Target, a DUF2283 domain-containing protein from Archaea: MENKNFSYDSYSDSLIIINRQENEIVRKNFEVGDIIFSLTGKGKIVGIEIREFSSFLESCNLDSKIAETLSSVEFIINVKKEAIFSVLKIGFLQGNVEVTKNIPLVMPLINQ
Starting binder, a 75-residue minibinder: GLSLEEKFVKAVEKNKLNEKKIQKMKEELKKVHPSFKYMAKLPAEKAILAMLEAAGEFSEEVAKKAEEILKKYSQ

Predicted structure:
């Protein structure tokens, strides 16, 4: 399970998620909307940045204040034939209660 | 049964969907789920295939909305 694999910076409004092993090297980045993927030379996604994360949450009909109380973040990626299927799993506090939300995403294939 | 994307492929093969219908279908599908906006840059048939496959995996509600759109344009 994750521990300290993410950070949210309220000044930049960016959520950064790292899933990079010690021996993995980022060779390129791809941007899709406000999402930036960090890839190895083999095309493995090892990092994700979601810029304007508060607006991203609002587009998903979620309260943008969720970004301020994140307790967990997991980004699950499945590369399919025509697209990348992913789920952003976030844990956050709503009042004093921890709530989990799964945000499914589909994105174009990276590697043009 | 057939997946939504397989039904779409068959509809195209049977000439039930012309280019105009395919473009309109793409635009309606983009509104079914917030992440479908990321498909806007793909050619229409590829975008539709990706969105229909995703809808089938996302939830029953999203899949139902996507199926209604497919049926609307495949008559």

The target site is a mostly greasy strip. Strand residues I103, P104, L105, V106, M107 and P108 run through it, with V32, I35, A83 and F85 on neighbouring strands and F56, S59 and C60 on a helix. Charge sits at the rim: D34, K80 and E82. The binder meets this surface with a loop, from H33 to L42, and with one face of its third helix, which includes E53, A54, E57 and F58.

Every structure here is a computer model, and every verdict on binding is a prediction scored from those models, not a measurement. Each step edits the incumbent, the best design so far.

### Step 1: H33V

Problem: H33 opens the binder's contact loop. Can a small, greasy valine replace its polar aromatic ring?

Solution: No, the modelled interface deteriorates, and the incumbent stays. H33 rests against the target's P104, whereas the model cannot place V33 reliably. Losing the flat ring, which suits a proline, may be the cost.

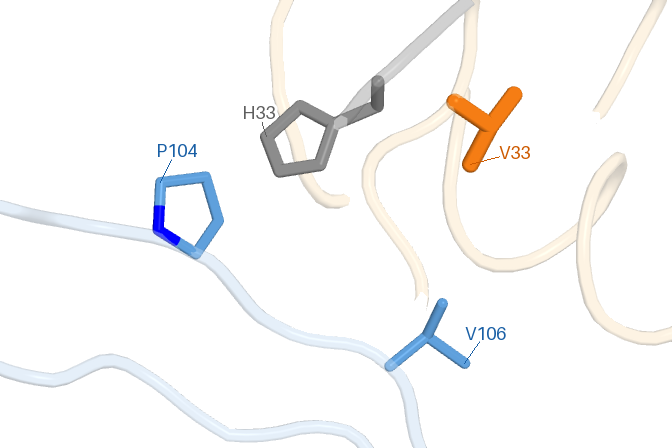
H33V laid onto the earlier design's pose, with the old side chain in gray, the new one in orange and the target's P104 and V106 in blue. Throughout, dashed lines are the polar contacts of just the one model drawn; the discussion ignores those that don't recur across predictions.

### Step 2: H33I

Problem: Would isoleucine, greasy like valine but larger, do better at the same loop position?

Solution: This edit is also predicted to bind worse, so H33 remains. I33 has no dependable placement against the target's P104 either. Extra bulk does not seem to make up for the missing ring.

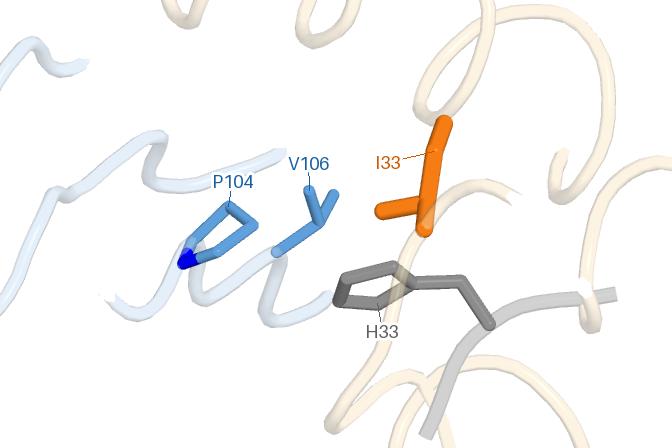
H33I, old side chain gray and new one orange, near the target's P104 and V106.

### Step 3: S35H

Problem: S35 is a small polar residue in the middle of the loop. What if a larger, aromatic histidine takes its place?

Solution: Computed binding is about level, and the incumbent is kept. S35 touches the target's L105, and its side chain hydrogen-bonds to the backbone of V106. H35 reaches F56, C60 and L105 and bonds to the backbone of P104 instead, but H33 loses its contact with P104. The gains and losses may roughly cancel.

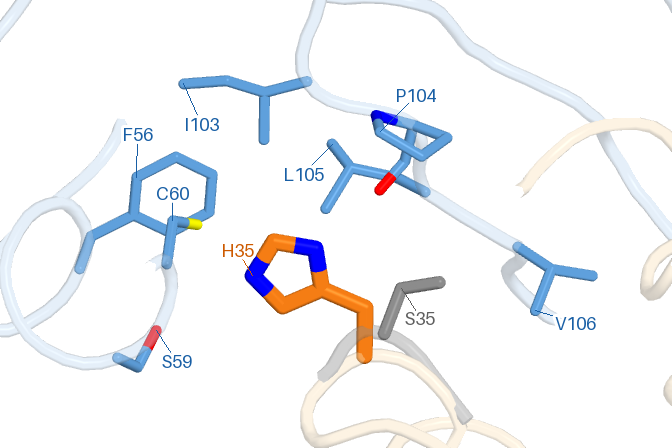
S35H among the target's F56, S59, C60, I103, P104, L105 and V106.

### Step 4: E53Y

Problem: E53 is a negatively charged residue on helix 3. Could an uncharged aromatic tyrosine serve better?

Solution: There is a predicted loss, and E53 stays. The glutamate lies against the target's F85, while Y53 has no settled position in the model. With the target's K80 nearby, giving up a negative charge is a plausible reason.

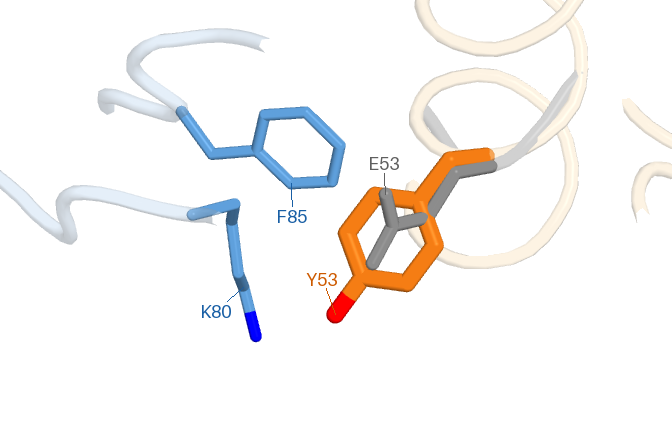
E53Y laid onto the earlier design's pose, with the target's K80 and F85.

### Step 5: K24E

Problem: K24 sits on helix 2, away from the interface. Does reversing its charge matter?

Solution: Computed binding goes up, and K24E is carried forward as the new incumbent. Neither side chain steadily touches the target, so any effect must be indirect. Elsewhere, E53 forms a salt bridge with the target's K80, S35 meets V106 and Y38 meets G33, while H33 loses P104. The contacts do not show how a distant charge brings this about.

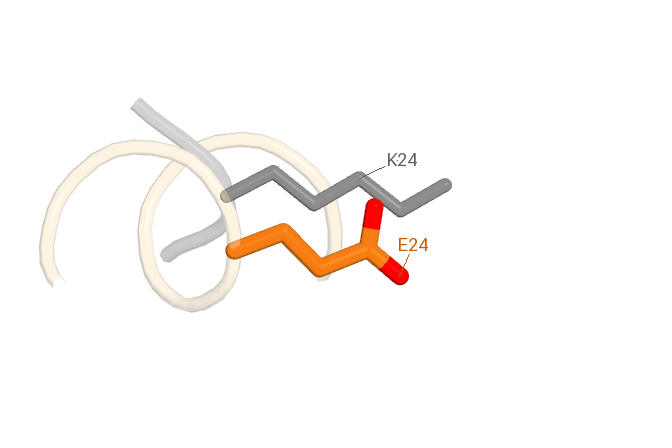
K24E on helix 2, with no target residue close enough to be drawn.

### Step 6: A54E and F58L

Problem: On helix 3, tiny A54 becomes a charged glutamate while aromatic F58 becomes leucine. Can the helix absorb both edits?

Solution: The modelled interface deteriorates sharply, and both edits are dropped. A54 had nestled against the target's F85 and V106, and F58 against P104, L105 and V106; neither replacement is placed with confidence. Charge on a greasy surface and a lost ring are both suspects, but the pair cannot be separated.

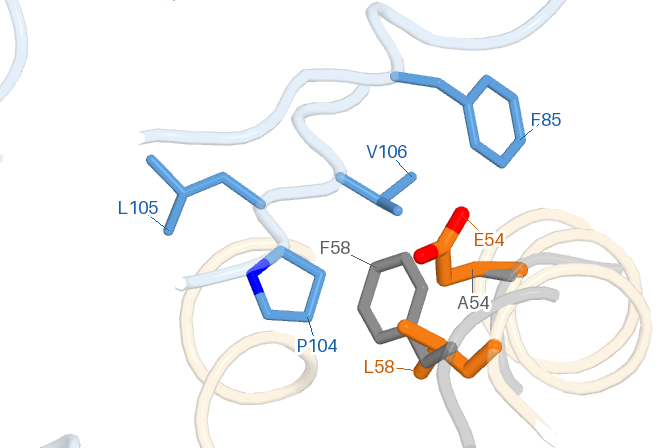
A54E and F58L near the target's F85, P104, L105 and V106.

### Step 7: K46R

Problem: K46 lies on helix 3 near the rim. Is arginine, with the same charge but a larger head group, an upgrade?

Solution: It is predicted to bind worse, so K46 stays. The lysine only grazes the target's E82, and R46 does little more there or at Q112. Meanwhile S35 loses V106, Y38 loses G33 and E53 loses its salt bridge with K80, though H33 regains P104. Those wider losses may outweigh the small local change.

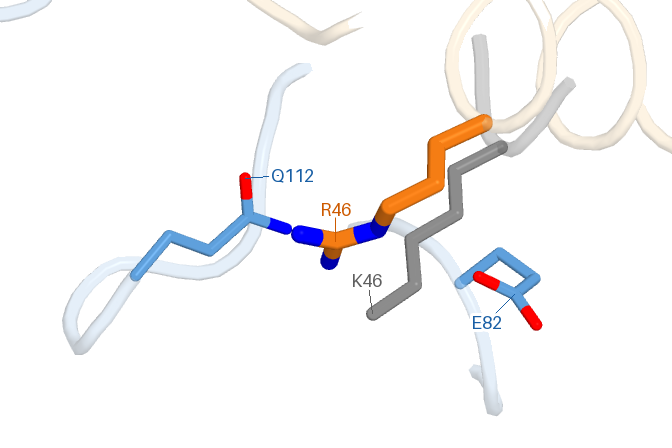
K46R beside the target's E82 and Q112.

### Step 8: A50S and F58Y

Problem: Two helix 3 residues each gain a hydroxyl: A50 becomes serine and F58 becomes tyrosine. Is the added polarity tolerated?

Solution: A large predicted loss follows, and neither edit is kept. A50 had made only slight contact with the target's A83 and F85, while F58 was well packed on P104, L105 and V106. Both new side chains are poorly defined. Polarity in a greasy area may hurt, but the blame cannot be divided.

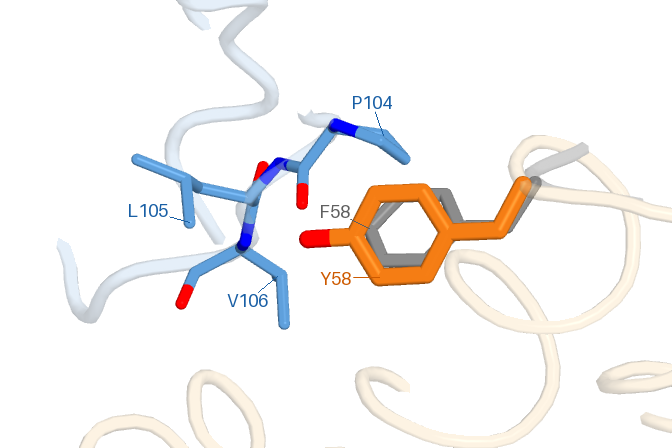
F58Y laid onto the earlier design's pose, near the target's P104, L105 and V106.

### Step 9: A50I

Problem: What if A50, on helix 3, grows into a bulky, greasy isoleucine?

Solution: The modelled interface improves by a wide margin, making A50I part of the new incumbent. Where alanine brushed A83 and F85, I50 sits firmly against the target's A83. K46 also gains contact and a salt bridge with E82. More greasy surface beside A83 is the likely benefit.

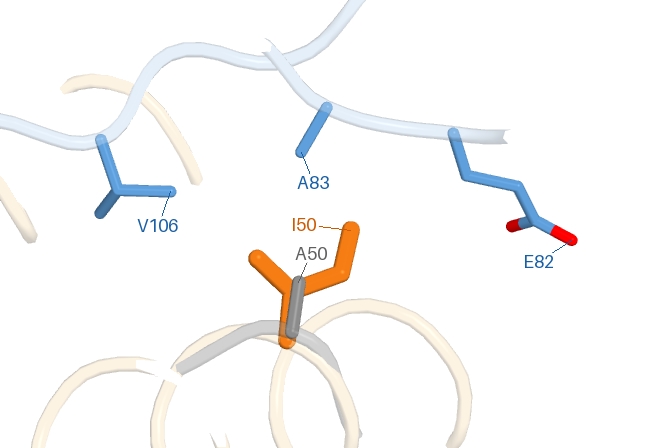
A50I near the target's E82, A83 and V106.

### Step 10: L42F

Problem: L42 is a greasy residue at the end of the contact loop. Would a phenylalanine ring cover more?

Solution: Computed binding goes down, and leucine is retained. L42 touches the target's P108 and I110; F42 keeps only P108. Y38 and K41 now reach P108 and I50 reaches F85, so the contacts do not fully explain the loss. The larger ring may simply fit less well.

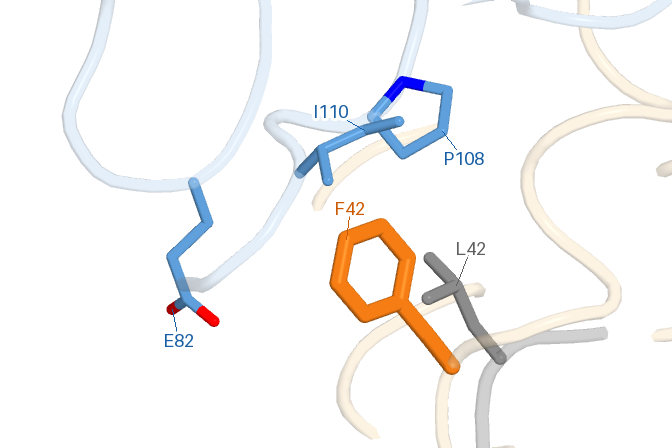
L42F beside the target's E82, P108 and I110.

### Step 11: F58V

Problem: Can F58 on helix 3 shrink to valine and stay greasy?

Solution: The design is predicted to bind much more weakly, so F58 remains. F58 spans the target's P104, L105 and V106, but V58 keeps only P104. Nearby, P34 loses S59, S35 trades its side-chain hydrogen bond to V106 for a backbone one, and E53 loses its salt bridge with K80. A new hydrogen bond from K37 to S59 does not compensate. Valine is probably too small.

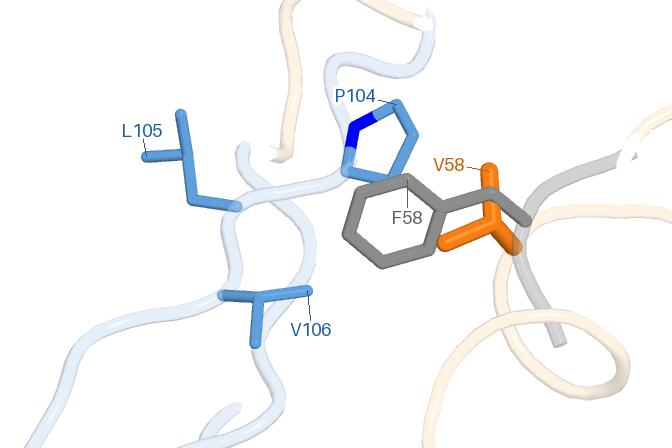
F58V with the target's P104, L105 and V106.

### Step 12: A54G

Problem: A54 is already tiny. Does trimming it to glycine, with no side chain at all, help helix 3?

Solution: It brings a predicted loss, and alanine stays. A54 packs against the target's F85 and V106, while G54 makes only faint contact with F85. Even one methyl group seems to be useful here.

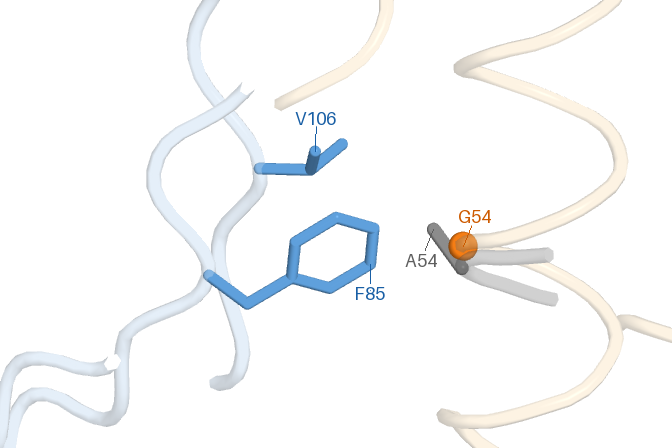
A54G near the target's F85 and V106.

### Step 13: F36V

Problem: F36 is an aromatic residue in the contact loop. Is a smaller greasy valine enough?

Solution: Far from it: computed binding drops heavily, and the incumbent holds. F36 covers the target's V106, but V36 has no trustworthy placement. The loss of aromatic bulk is the simplest explanation.

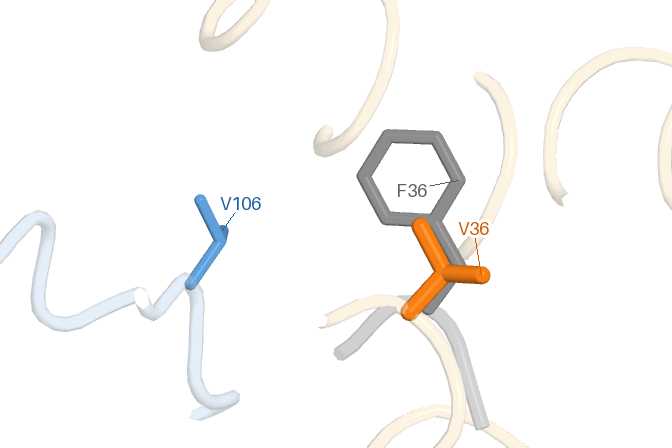
F36V beside the target's V106.

### Step 14: A54L and V62K

Problem: A54 on helix 3 becomes a larger leucine, and V62 on helix 4 becomes a charged lysine. Do they work together?

Solution: The modelled interface deteriorates badly, and both edits are rejected. A54 had fitted against the target's F85 and V106, whereas L54 is not confidently placed. V62 had no steady target contact, and K62 is uncertain too. Leucine may be too big for its spot, but V62K could share the blame.

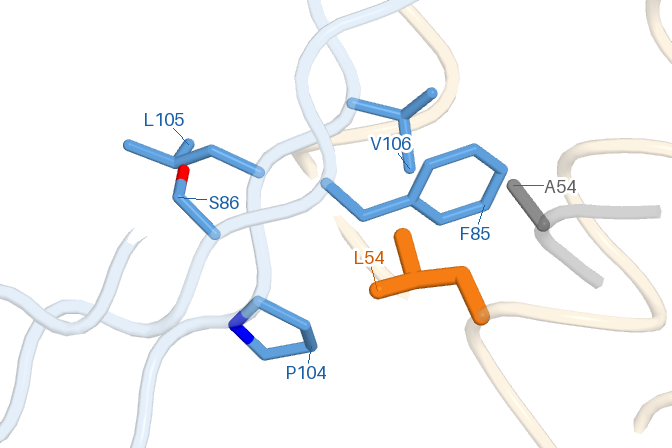
A54L near the target's F85, S86, P104, L105 and V106.

### Step 15: S35V

Problem: S35 in the loop becomes valine, exchanging a hydroxyl for grease. Does that suit this surface?

Solution: The edit is predicted to bind far worse, and serine is kept. Locally V35 looks busy, touching the target's P104, L105 and V106 and forming a backbone-to-backbone hydrogen bond with V106. But S35's side-chain bond is gone, P34 loses S59, F36 loses V106 and E53 loses its salt bridge with K80. The disturbed neighbours may cost more than V35 earns.

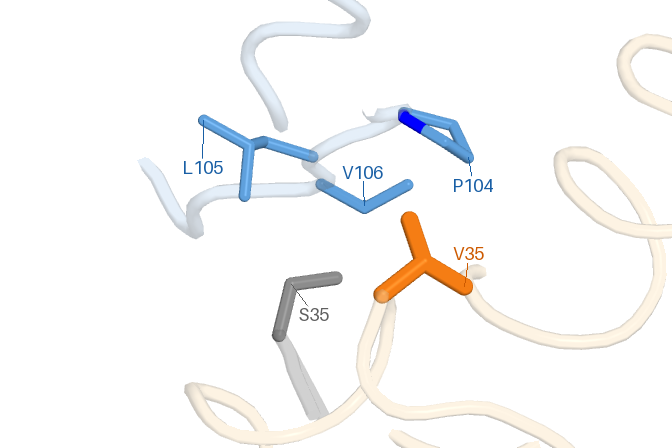
S35V with the target's P104, L105 and V106.

### Step 16: A54R

Problem: Might a long, positively charged arginine reach past the greasy patch from position 54 on helix 3?

Solution: Computed binding falls steeply, so A54 survives again. The alanine's contacts with the target's F85 and V106 give way to a side chain the model cannot settle. Size and charge both look unsuited to this spot.

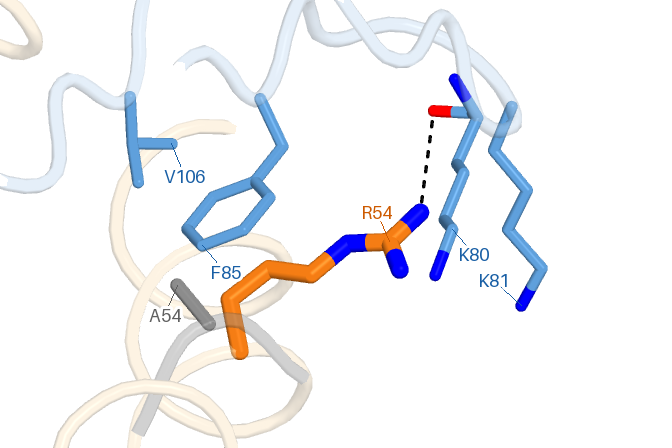
A54R near the target's K80, K81, F85 and V106.

### Step 17: S35M and G56P

Problem: S35 in the loop becomes long, greasy methionine, while G56 on helix 3 becomes rigid proline. What does the pair do?

Solution: The pair is predicted to bind more tightly and becomes the new incumbent. S35 had touched L105 and bonded to the backbone of V106; M35 spreads over the target's F56, C60, I103, P104 and L105. Position 56 makes no steady contact before or after. P34 loses C60 and E53 loses its salt bridge with K80. Methionine's greasy reach is a likely contributor, though proline's share is unknown.

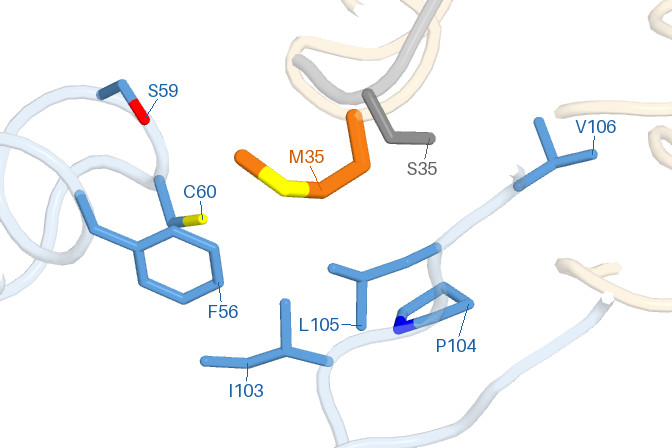
S35M among the target's F56, S59, C60, I103, P104, L105 and V106.

### Step 18: E53I

Problem: With E53 on helix 3 no longer in a salt bridge, is greasy isoleucine now a fair trade?

Solution: No, a large predicted loss results, and E53 stays. E53 packs on the target's F85; I53 keeps that and adds K81, while Y38 loses D34. Removing a negative charge near the target's lysines may still be costly.

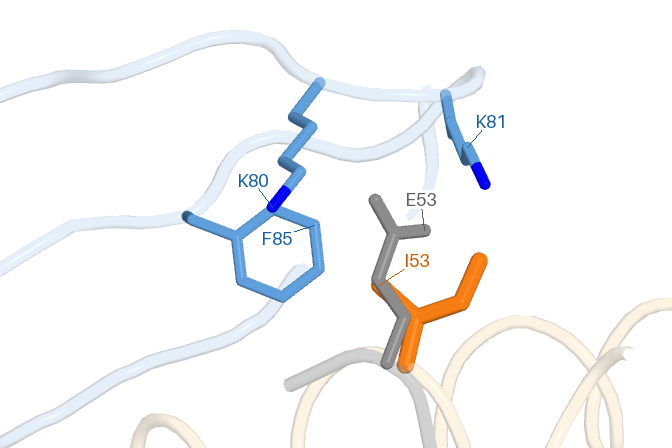
E53I near the target's K80, K81 and F85.

### Step 19: E53W

Problem: Could tryptophan, the largest side chain, make position 53 on helix 3 work by sheer surface?

Solution: The modelled interface deteriorates severely, and the incumbent stands. W53 touches the target's K80 as well as F85, Y38 gains L105 and F58 gains F85. However, A54 loses F85 and E57 loses its salt bridge with K80. Tryptophan's bulk, along with the missing charge, may disturb its neighbours.

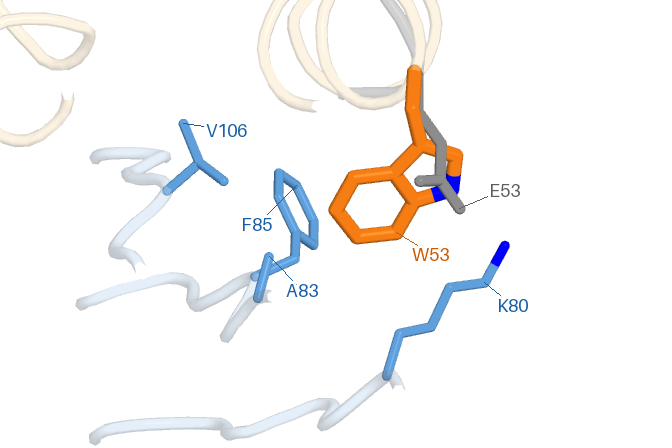
E53W near the target's K80, A83, F85 and V106.

### The best design

The overall best is the step 17 design, which carries K24E, A50I, S35M and G56P. It is predicted to bind far better than the starting binder.

Best binder: GLSLEEKFVKAVEKNKLNEKKIQEMKEELKKVHPMFKYMAKLPAEKAILIMLEAAPEFSEEVAKKAEEILKKYSQ

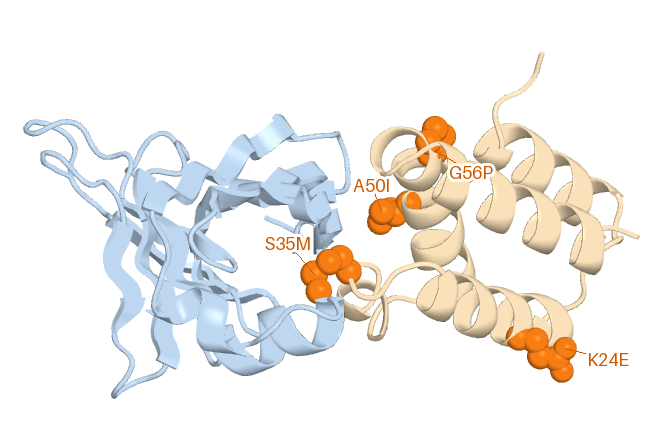
The whole complex, target in pale blue and binder in pale orange, with the side chains that differ from the start as orange spheres.

### What this target wants from a binder

The predictions favor a greasy, well-fitted center with charge at the rim. Aromatic F58 belongs over the target's P104, L105 and V106, and F36 over V106. Valine fails at both; leucine and tyrosine at 58 also fare badly, though only alongside other edits. L42 does better than phenylalanine near P108.

Size needs care on helix 3. Position 50 favors bulky isoleucine against A83, but position 54 favors alanine: glycine appears too small and arginine unsuitable, while glutamate and leucine fail in paired edits. In the loop, H33 is preferred to valine or isoleucine, and position 35 seems to favor long, flexible methionine, with the caveat that G56P came with it. Valine there shows that grease alone is not enough.

At the rim, keep E53 and E57 near the target's K80, and K46 near E82. Tyrosine, isoleucine and tryptophan all lose ground at 53, even when they add contacts. The predictions warn against swapping charge for bulk there, and against judging an edit by its own contacts while its neighbours lose theirs. K24E adds that a residue away from the interface can matter too, for reasons the models leave open.